A minibinder against NudE, worked through one step at a time

The surface in question on the target, the ADP compounds hydrolase NudE from a Gammaproteobacteria bacterium, is a mixed one. Strand residues V52, E56, N103, R105, L125, T127 and P148 sit beside loop residues G54, D55, D128, V149, N150 and R151, with M152 and E154 in one helix, V176 and M177 in another, and K178, V179, L180 and Y182 in the tail. So there are greasy spots, acids and bases close together. Everything below about structure or binding is computed, and nothing has been measured.

Target sequence (possibly one domain of the protein): MTLTPEILSVTSVARSRLFHIEQVDLRFNNGTEVQFERLQSDSAGSVLIVPVEGDELVLIREYAVGTERYELSFPKGNIDTGEEPHVAACRELQEEIGMASSNIRLLRRIIVSPAYVNRPIWILLATDLSVDPLPGDEPEELEQLRWPVNRMWELLEREDFCDGVNQLALYALGHVMKVLPY

The binder is a 68-residue minibinder with two helices. Its starting version has no placement on the target that the model trusts, so at the outset there are no contacts to compare. Each step is judged against the incumbent, the best design so far.

Starting binder: GRGRSEDDDRNFERLLEAIRERRDEVRAELEEAEENGEGLSEEEREDYERYIENADYMIEALEDFLAN

Structure prediction before any mutation:
Amino acid sequence: MTLTPEILSVTSVARSRLFHIEQVDLRFNNGTEVQFERLQSDSAGSVLIVPVEGDELVLIREYAVGTERYELSFPKGNIDTGEEPHVAACRELQEEIGMASSNIRLLRRIIVSPAYVNRPIWILLATDLSVDPLPGDEPEELEQLRWPVNRMWELLEREDFCDGVNQLALYALGHVMKVLPY
Amino acid sequence: GRGRSEDDDRNFERLLEAIRERRDEVRAELEEAEENGEGLSEEEREDYERYIENADYMIEALEDFLAN
């Protein structure tokens, strides 16, 4: 039986408004002691929603401070405390594209960087869309882009469609549909 | 195939019908443009034809998926 390493201590290293870095001191079963760093995670995670209306995908264009560019993305957002992922998905759709969905299903649940943060992302398919906006809290109105489903793989050729979770969501949709890149 | 639910069938049947409808519209638009003699550029014609080809591929894939 492989036992997990023993956590000897957890110490705060740095805290900003958005990030909290912890040092985790570990002892492995072979007696080796090491110090790792991780991002503290007290959030329920986030959703990324693939909205399909008719034969079109609905995407948004949003400024990404990390790349300092407007990036093309499926709607996304944090899950509020105590909120179920499918409820968060519907809320984010209403806030970001002004649409409610009566049919949300899970495509895939992932963790991007488990080596240093435990933050799940639920990738969800949303269909049966209807106009039902909620006020957004974004600093500016989000531009929407409609994209034909039958050209879904061409999105991978766009430089502004660069986010790994977004690209994975596209592959997850293709997998469910049994449609391979061509 | 494995993992397919009744909700998946309904969702993908609706998608299939939407793709068929749009492909038929695009095909009709191309035929009308050619009949009117207004002339399409080579690039414009290639765009229509590529759309129709991609749609036909997706339709076949979805039909195969739903039949199994």

1. N11M/A55Y/A61V changes one position in helix 1 and two in helix 2. Where these mutations are made, this binder's predicted affinity slips, and the incumbent stays. Neither version has a trusted placement, so the contacts can't say why. All three side chains get bulkier, which may not suit the binder, but nothing here separates their effects.

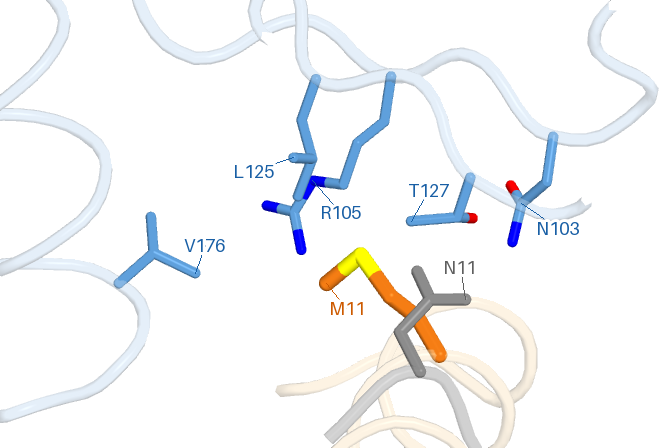
N11M in close-up, old side chain gray and new one orange, with target residues N103, R105, L125, T127 and V176 in blue. Each close-up shows one of several predicted models, with close polar atoms joined by dashes; the text counts only contacts that most of the models share.

2. Y51P puts a proline in the middle of helix 2. The predicted binding call for Y51P against the target is a loss, so the tyrosine stays. No reliable contacts exist before or after. A likely reason lies in the binder itself: proline fits poorly inside a helix, and the swap also removes an aromatic ring.

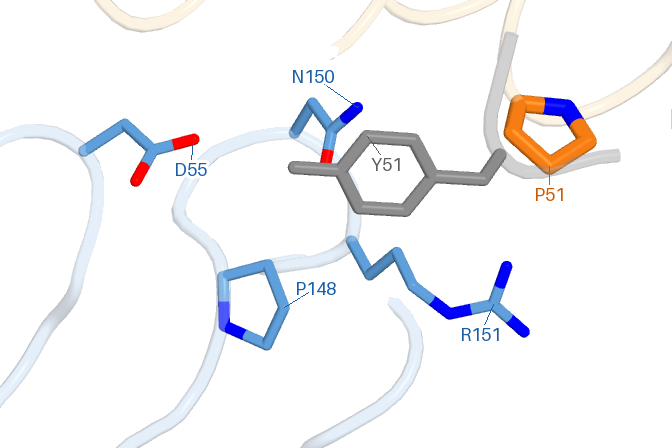
Y51P in close-up, with target residues D55, P148, N150 and R151.

3. L15V trims a leucine in helix 1 to a valine. Standing against the incumbent: it is predicted to underperform, and it is dropped. The model still commits to no placement, so what L15 touches is unknown. Both side chains are hydrophobic, so the shorter reach of valine is the plausible difference.

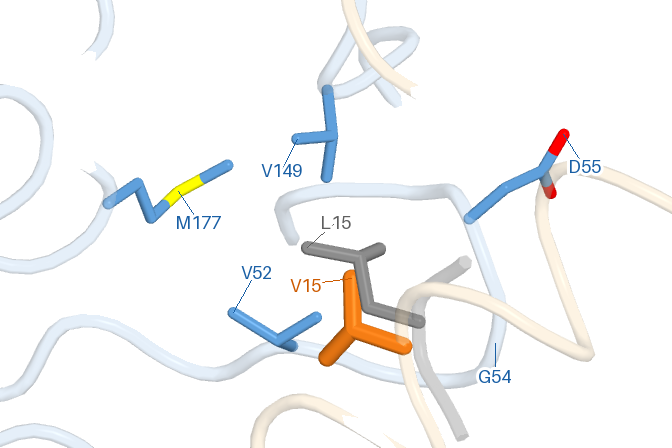
L15V in close-up, with target residues V52, G54, D55, V149 and M177.

4. L15V/R22N/R50K repeats that trim and adds two changes, R22 in helix 1 and R50 in helix 2. Where the three are made together, predicted affinity slips again, and the incumbent holds. With no dependable pose, contacts offer no explanation. R22N gives up a positive charge while R50K keeps one, but L15V already scored as a loss alone, so the other two can't be blamed.

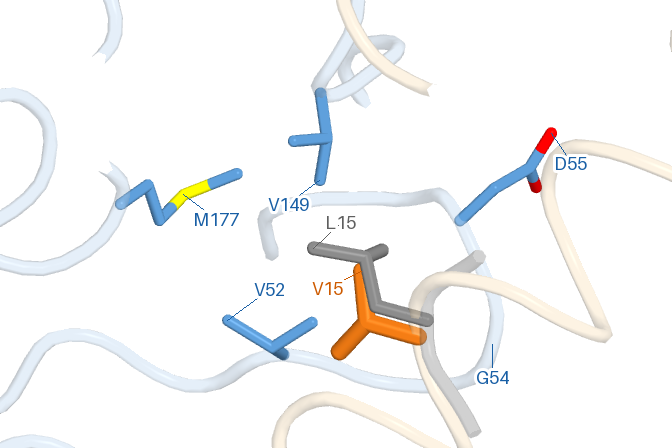
The L15V part of the set in close-up, with target residues V52, G54, D55, V149 and M177.

5. A18Y swaps a small alanine in helix 1 for a large aromatic. The binding call for A18Y is a predicted loss, and A18 is kept. Its surroundings can't be read from either model. Bulk may be the trouble, though that is only a guess without a pose.

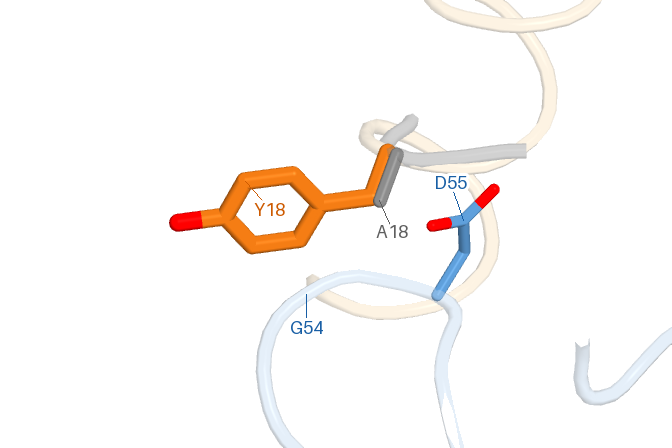
A18Y in close-up, with target residues G54 and D55.

6. M58I replaces a long, flexible side chain in helix 2 with a branched one. Standing against the incumbent: predicted to underperform it, so M58 remains. Greasiness is largely retained, which leaves shape as the likelier issue. There are no trusted contacts to test that against.

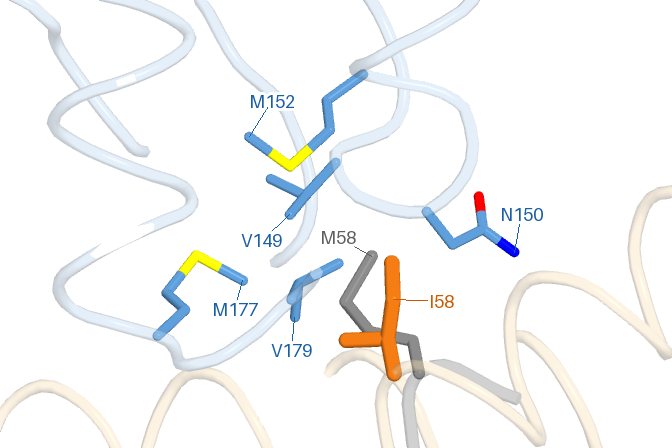
M58I in close-up, with target residues V149, N150, M152, M177 and V179.

7. R50H trades an arginine in helix 2 for a smaller side chain that is often uncharged. Where R50H is made, the predicted affinity is preserved, more or less. A tie doesn't displace the incumbent, so R50 stays. With the placement still unsettled, the result says little about what this residue does at the interface.

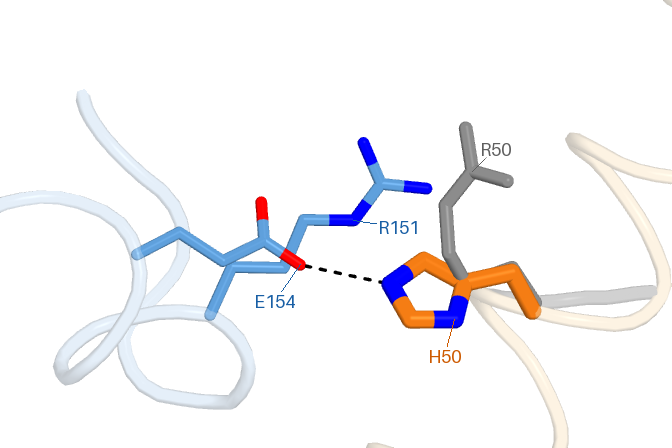
R50H in close-up, with target residues R151 and E154.

8. R14N removes a positive charge from helix 1. The predicted binding call for R14N is roughly no change, and the incumbent keeps its arginine. No contact is available on either side of the swap, so a role for this charge is neither shown nor excluded.

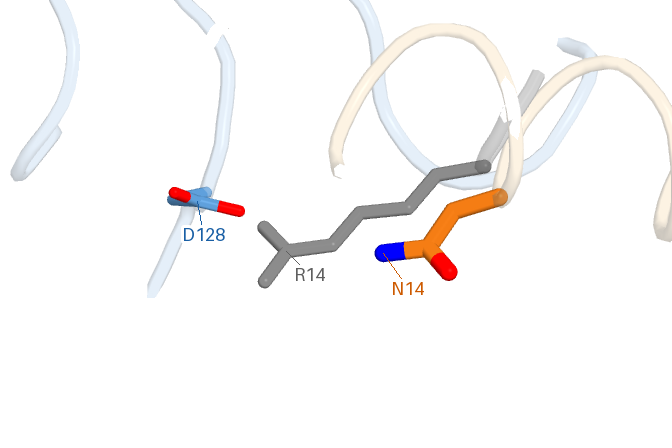
R14N in close-up, with target residue D128.

9. F65L exchanges an aromatic near the end of helix 2 for a smaller leucine. Standing against the incumbent: it is predicted to outperform it by a wide margin, and it is carried forward. The model now trusts a placement, in which L65 rests against the target's M177 and K178. Leucine probably suits M177 because both are hydrophobic, but with no earlier pose, why it beats phenylalanine stays open.

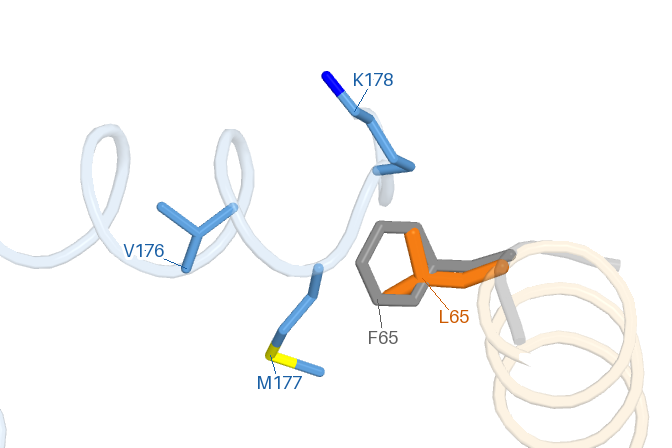
F65L in close-up, with target residues V176, M177 and K178.

10. N54S shortens a polar side chain in helix 2. Where N54S is made, this binder's predicted affinity climbs, and the serine becomes part of the incumbent. N54 lay against N150 and hydrogen-bonded to E154; S54 hydrogen-bonds to N150 instead. Elsewhere, D47 gains a salt bridge with R151, while the backbone of Y51 loses a hydrogen bond to N150. The new pairing of opposite charges may be what helps.

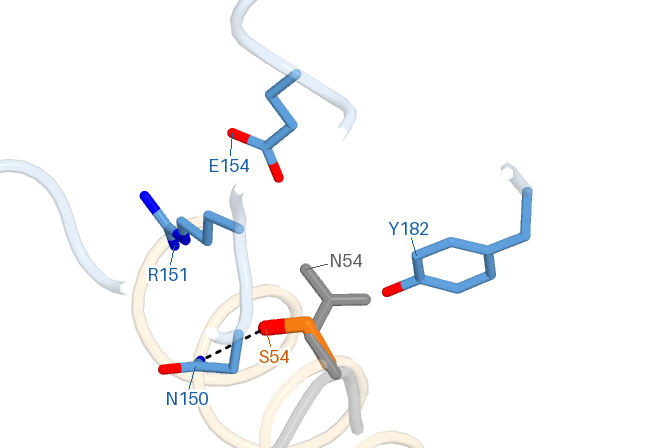
N54S in close-up, with target residues N150, R151, E154 and Y182.

11. Y51D puts an acid where helix 2 has its tyrosine. The binding call for Y51D is a predicted loss, so Y51 stays. The tyrosine covers P148, N150 and R151; the aspartate reaches only R151, though it forms a salt bridge there. R50 also comes up against R151, and D47 loses a backbone hydrogen bond to it. Apparently one more charge pair doesn't repay the lost aromatic surface.

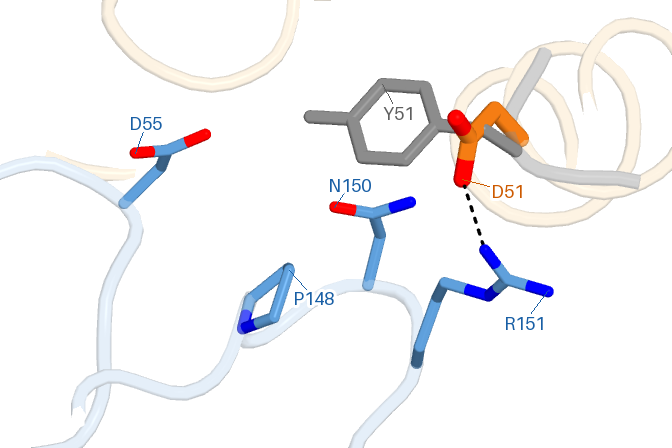
Y51D in close-up, with target residues D55, P148, N150 and R151.

12. N11L/A18T/Y57F alters two positions in helix 1 and one in helix 2. Standing against the incumbent: predicted to underperform it badly, and all three are dropped. L11 still touches T127 but lacks N11's hydrogen bond to it. T18 keeps A18's contacts with G54 and D55, and F57 loses Y57's slight contact with L180, keeping a slight one with V179. Further off, D8 leaves R105 and R22 loses salt bridges with D55 and E56, while R50 gains one with E154. The lost charge pairs on helix 1 may weigh most, but no single mutation can be singled out.

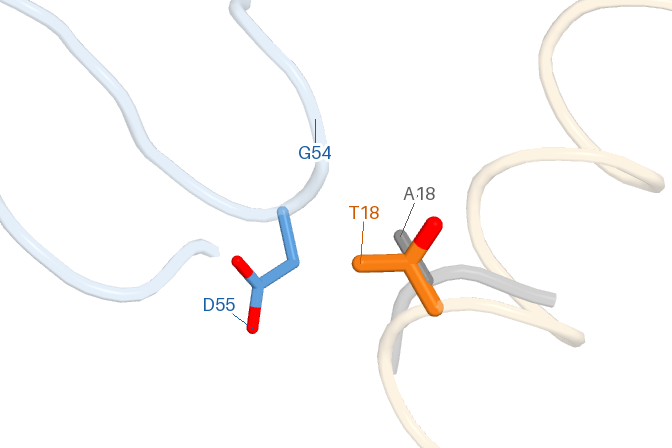
The A18T part of the set in close-up, with target residues G54 and D55.

13. N11A/L16A/A18R changes three positions in helix 1. Where they are made together, predicted affinity climbs, and the whole set is carried forward. A11 gives up N11's hydrogen bond to T127 but still touches it. Residue 16 has no lasting target contact either way, and R18 lies against G54 and D55 as A18 did. Around them, the backbone of G3 hydrogen-bonds to R105, D8 swaps R105 for a hydrogen bond to N103, F12 gains L125, and L15 loses M177. The extra contacts near the start of the helix may account for the gain, with credit unassigned among the three.

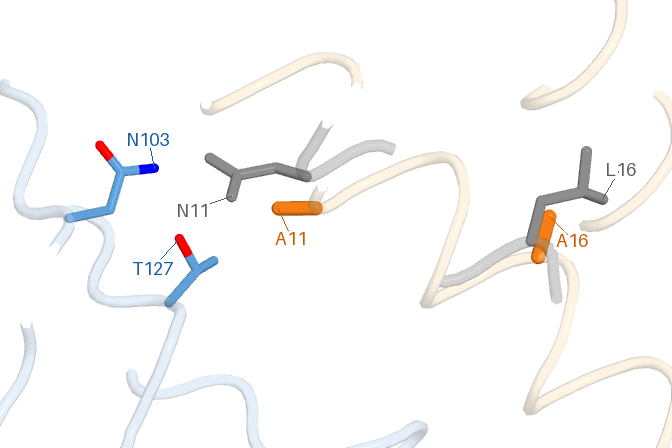
N11A and L16A in close-up, with target residues N103 and T127.

14. E6A/R18G/S54G strips three side chains back, two in helix 1 and one in helix 2. The predicted binding call for the set is a large loss, and the incumbent is unchanged. Residue 6 has no steady target contact before or after. G18 keeps only a trace of R18's contact with D55, and G54 loses S54's hydrogen bond to N150 and its contact with Y182. Glycine also loosens helices, so it may cost the binder shape as well as contacts, but the set doesn't say which change matters.

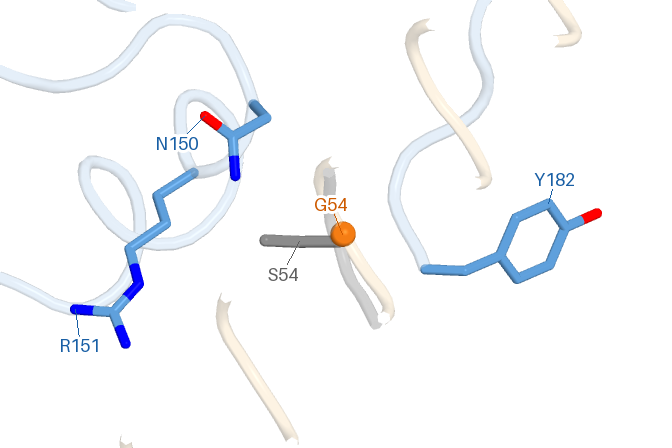
The S54G part of the set in close-up, with target residues N150, R151 and Y182.

15. R18G takes one of those mutations alone. Standing against the incumbent: predicted to match it, so R18 stays by default. The arginine's contacts with G54 and D55 shrink to a faint touch on D55, at little predicted cost. That suggests R18 is not essential, and that R18G by itself doesn't explain the previous result.

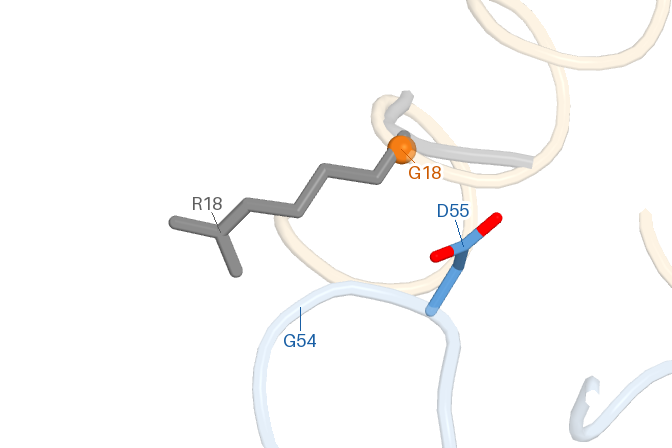
R18G in close-up, with target residues G54 and D55.

16. L62R puts a charged side chain where helix 2 has a leucine. Where L62R is made, predicted affinity slips a long way, and L62 is kept. The leucine lies against M177; the arginine side chain hydrogen-bonds to M177's backbone instead. Other contacts shift too: D8 moves from N103 to R105, L15 gains M177 and I19 gains V149, while G3's backbone bond to R105 and A11's contact with T127 disappear. Losing a hydrophobic partner for M177 is the likeliest cost.

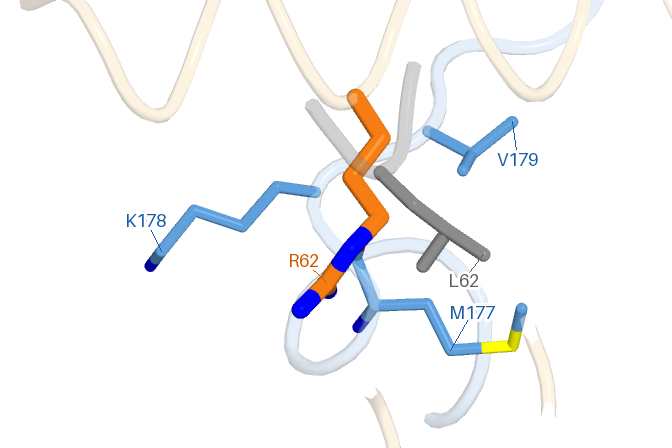
L62R in close-up, the old binder laid onto the new pose, with target residues M177, K178 and V179.

17. E6P places a proline near the start of helix 1. The binding call for E6P is predicted to be about no change, and the incumbent keeps E6. Neither side chain makes a steady contact with the target, which fits the flat result.

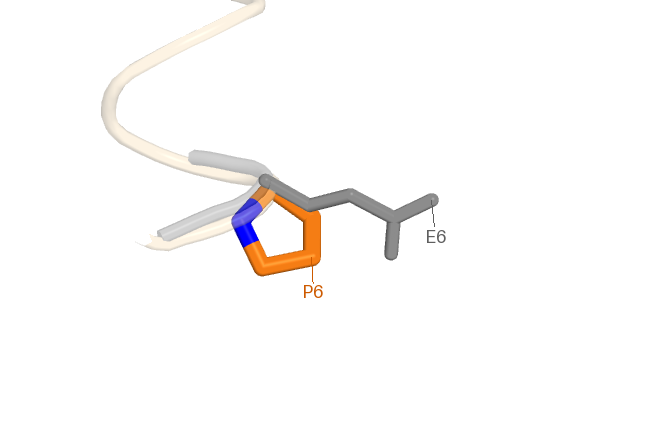
E6P in close-up, with no target residue near enough to be drawn.

18. N68Q lengthens the binder's final side chain, in the loop after helix 2. Standing against the incumbent: predicted to match it, so N68 stays. N68 has no steady partner, and Q68 only grazes K178. So slight a contact would be expected to add little.

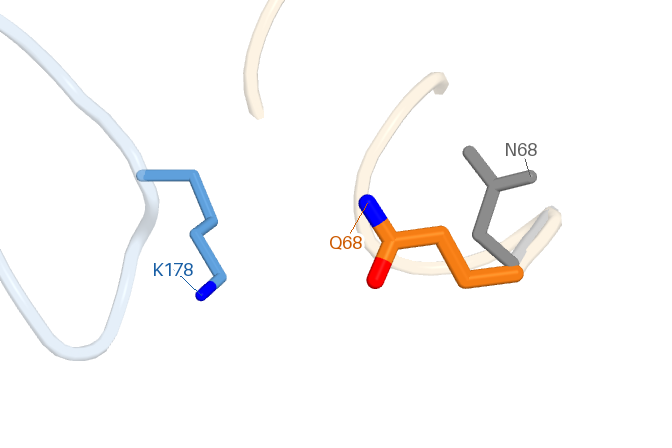
N68Q in close-up, with target residue K178.

The best design overall is therefore the incumbent from step 13, carrying N11A, L16A, A18R, N54S and F65L. It is predicted to bind far better than the start, with a confident modelled interface.

Final binder: GRGRSEDDDRAFERLAERIRERRDEVRAELEEAEENGEGLSEEEREDYERYIESADYMIEALEDLLAN

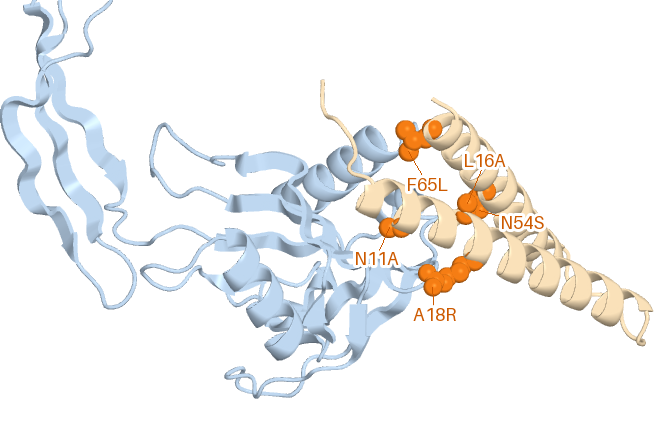
The whole final complex, target pale blue and binder pale orange, with the side chains that differ from the start as orange spheres.

What this target wants from a binder, as far as the predictions go, is a greasy stripe framed by well-placed charges. In helix 2, L62 and L65 meet M177, M58 spans V149, N150, M177 and V179, and Y51 covers P148, N150 and R151. The predictions favor keeping position 62 hydrophobic and position 51 aromatic: arginine at the first, and proline or aspartate at the second, all scored worse. Leucine is favored over phenylalanine at 65. In helix 1, F12 sits on L125, V176 and M177, and L15 on D55 and V149. Trimming L15 to valine, or M58 to isoleucine, also looked unfavorable, though without a trusted pose to show why.

Around that stripe, match charge to charge. Acids suit the target's bases, as D8 does with R105 and D47 with R151. Bases suit its acids, as R14 does with D128, R22 with D55 and E56, and R50 with E154. Hold these more loosely: R14N and R50H came out about even before any pose was trusted, and R50 also sits near the like-charged R151.

At 54, a small polar serine is favored over asparagine; glycine there appeared only within a losing set. Position 11 tolerates alanine beside T127, while the sets carrying methionine or leucine there fell short. Position 18 accepts arginine or glycine, but tyrosine scored worse. Positions 6 and 68 offer little to gain from the swaps tried. Above all, avoid buying a new polar contact with a hydrophobic or aromatic one.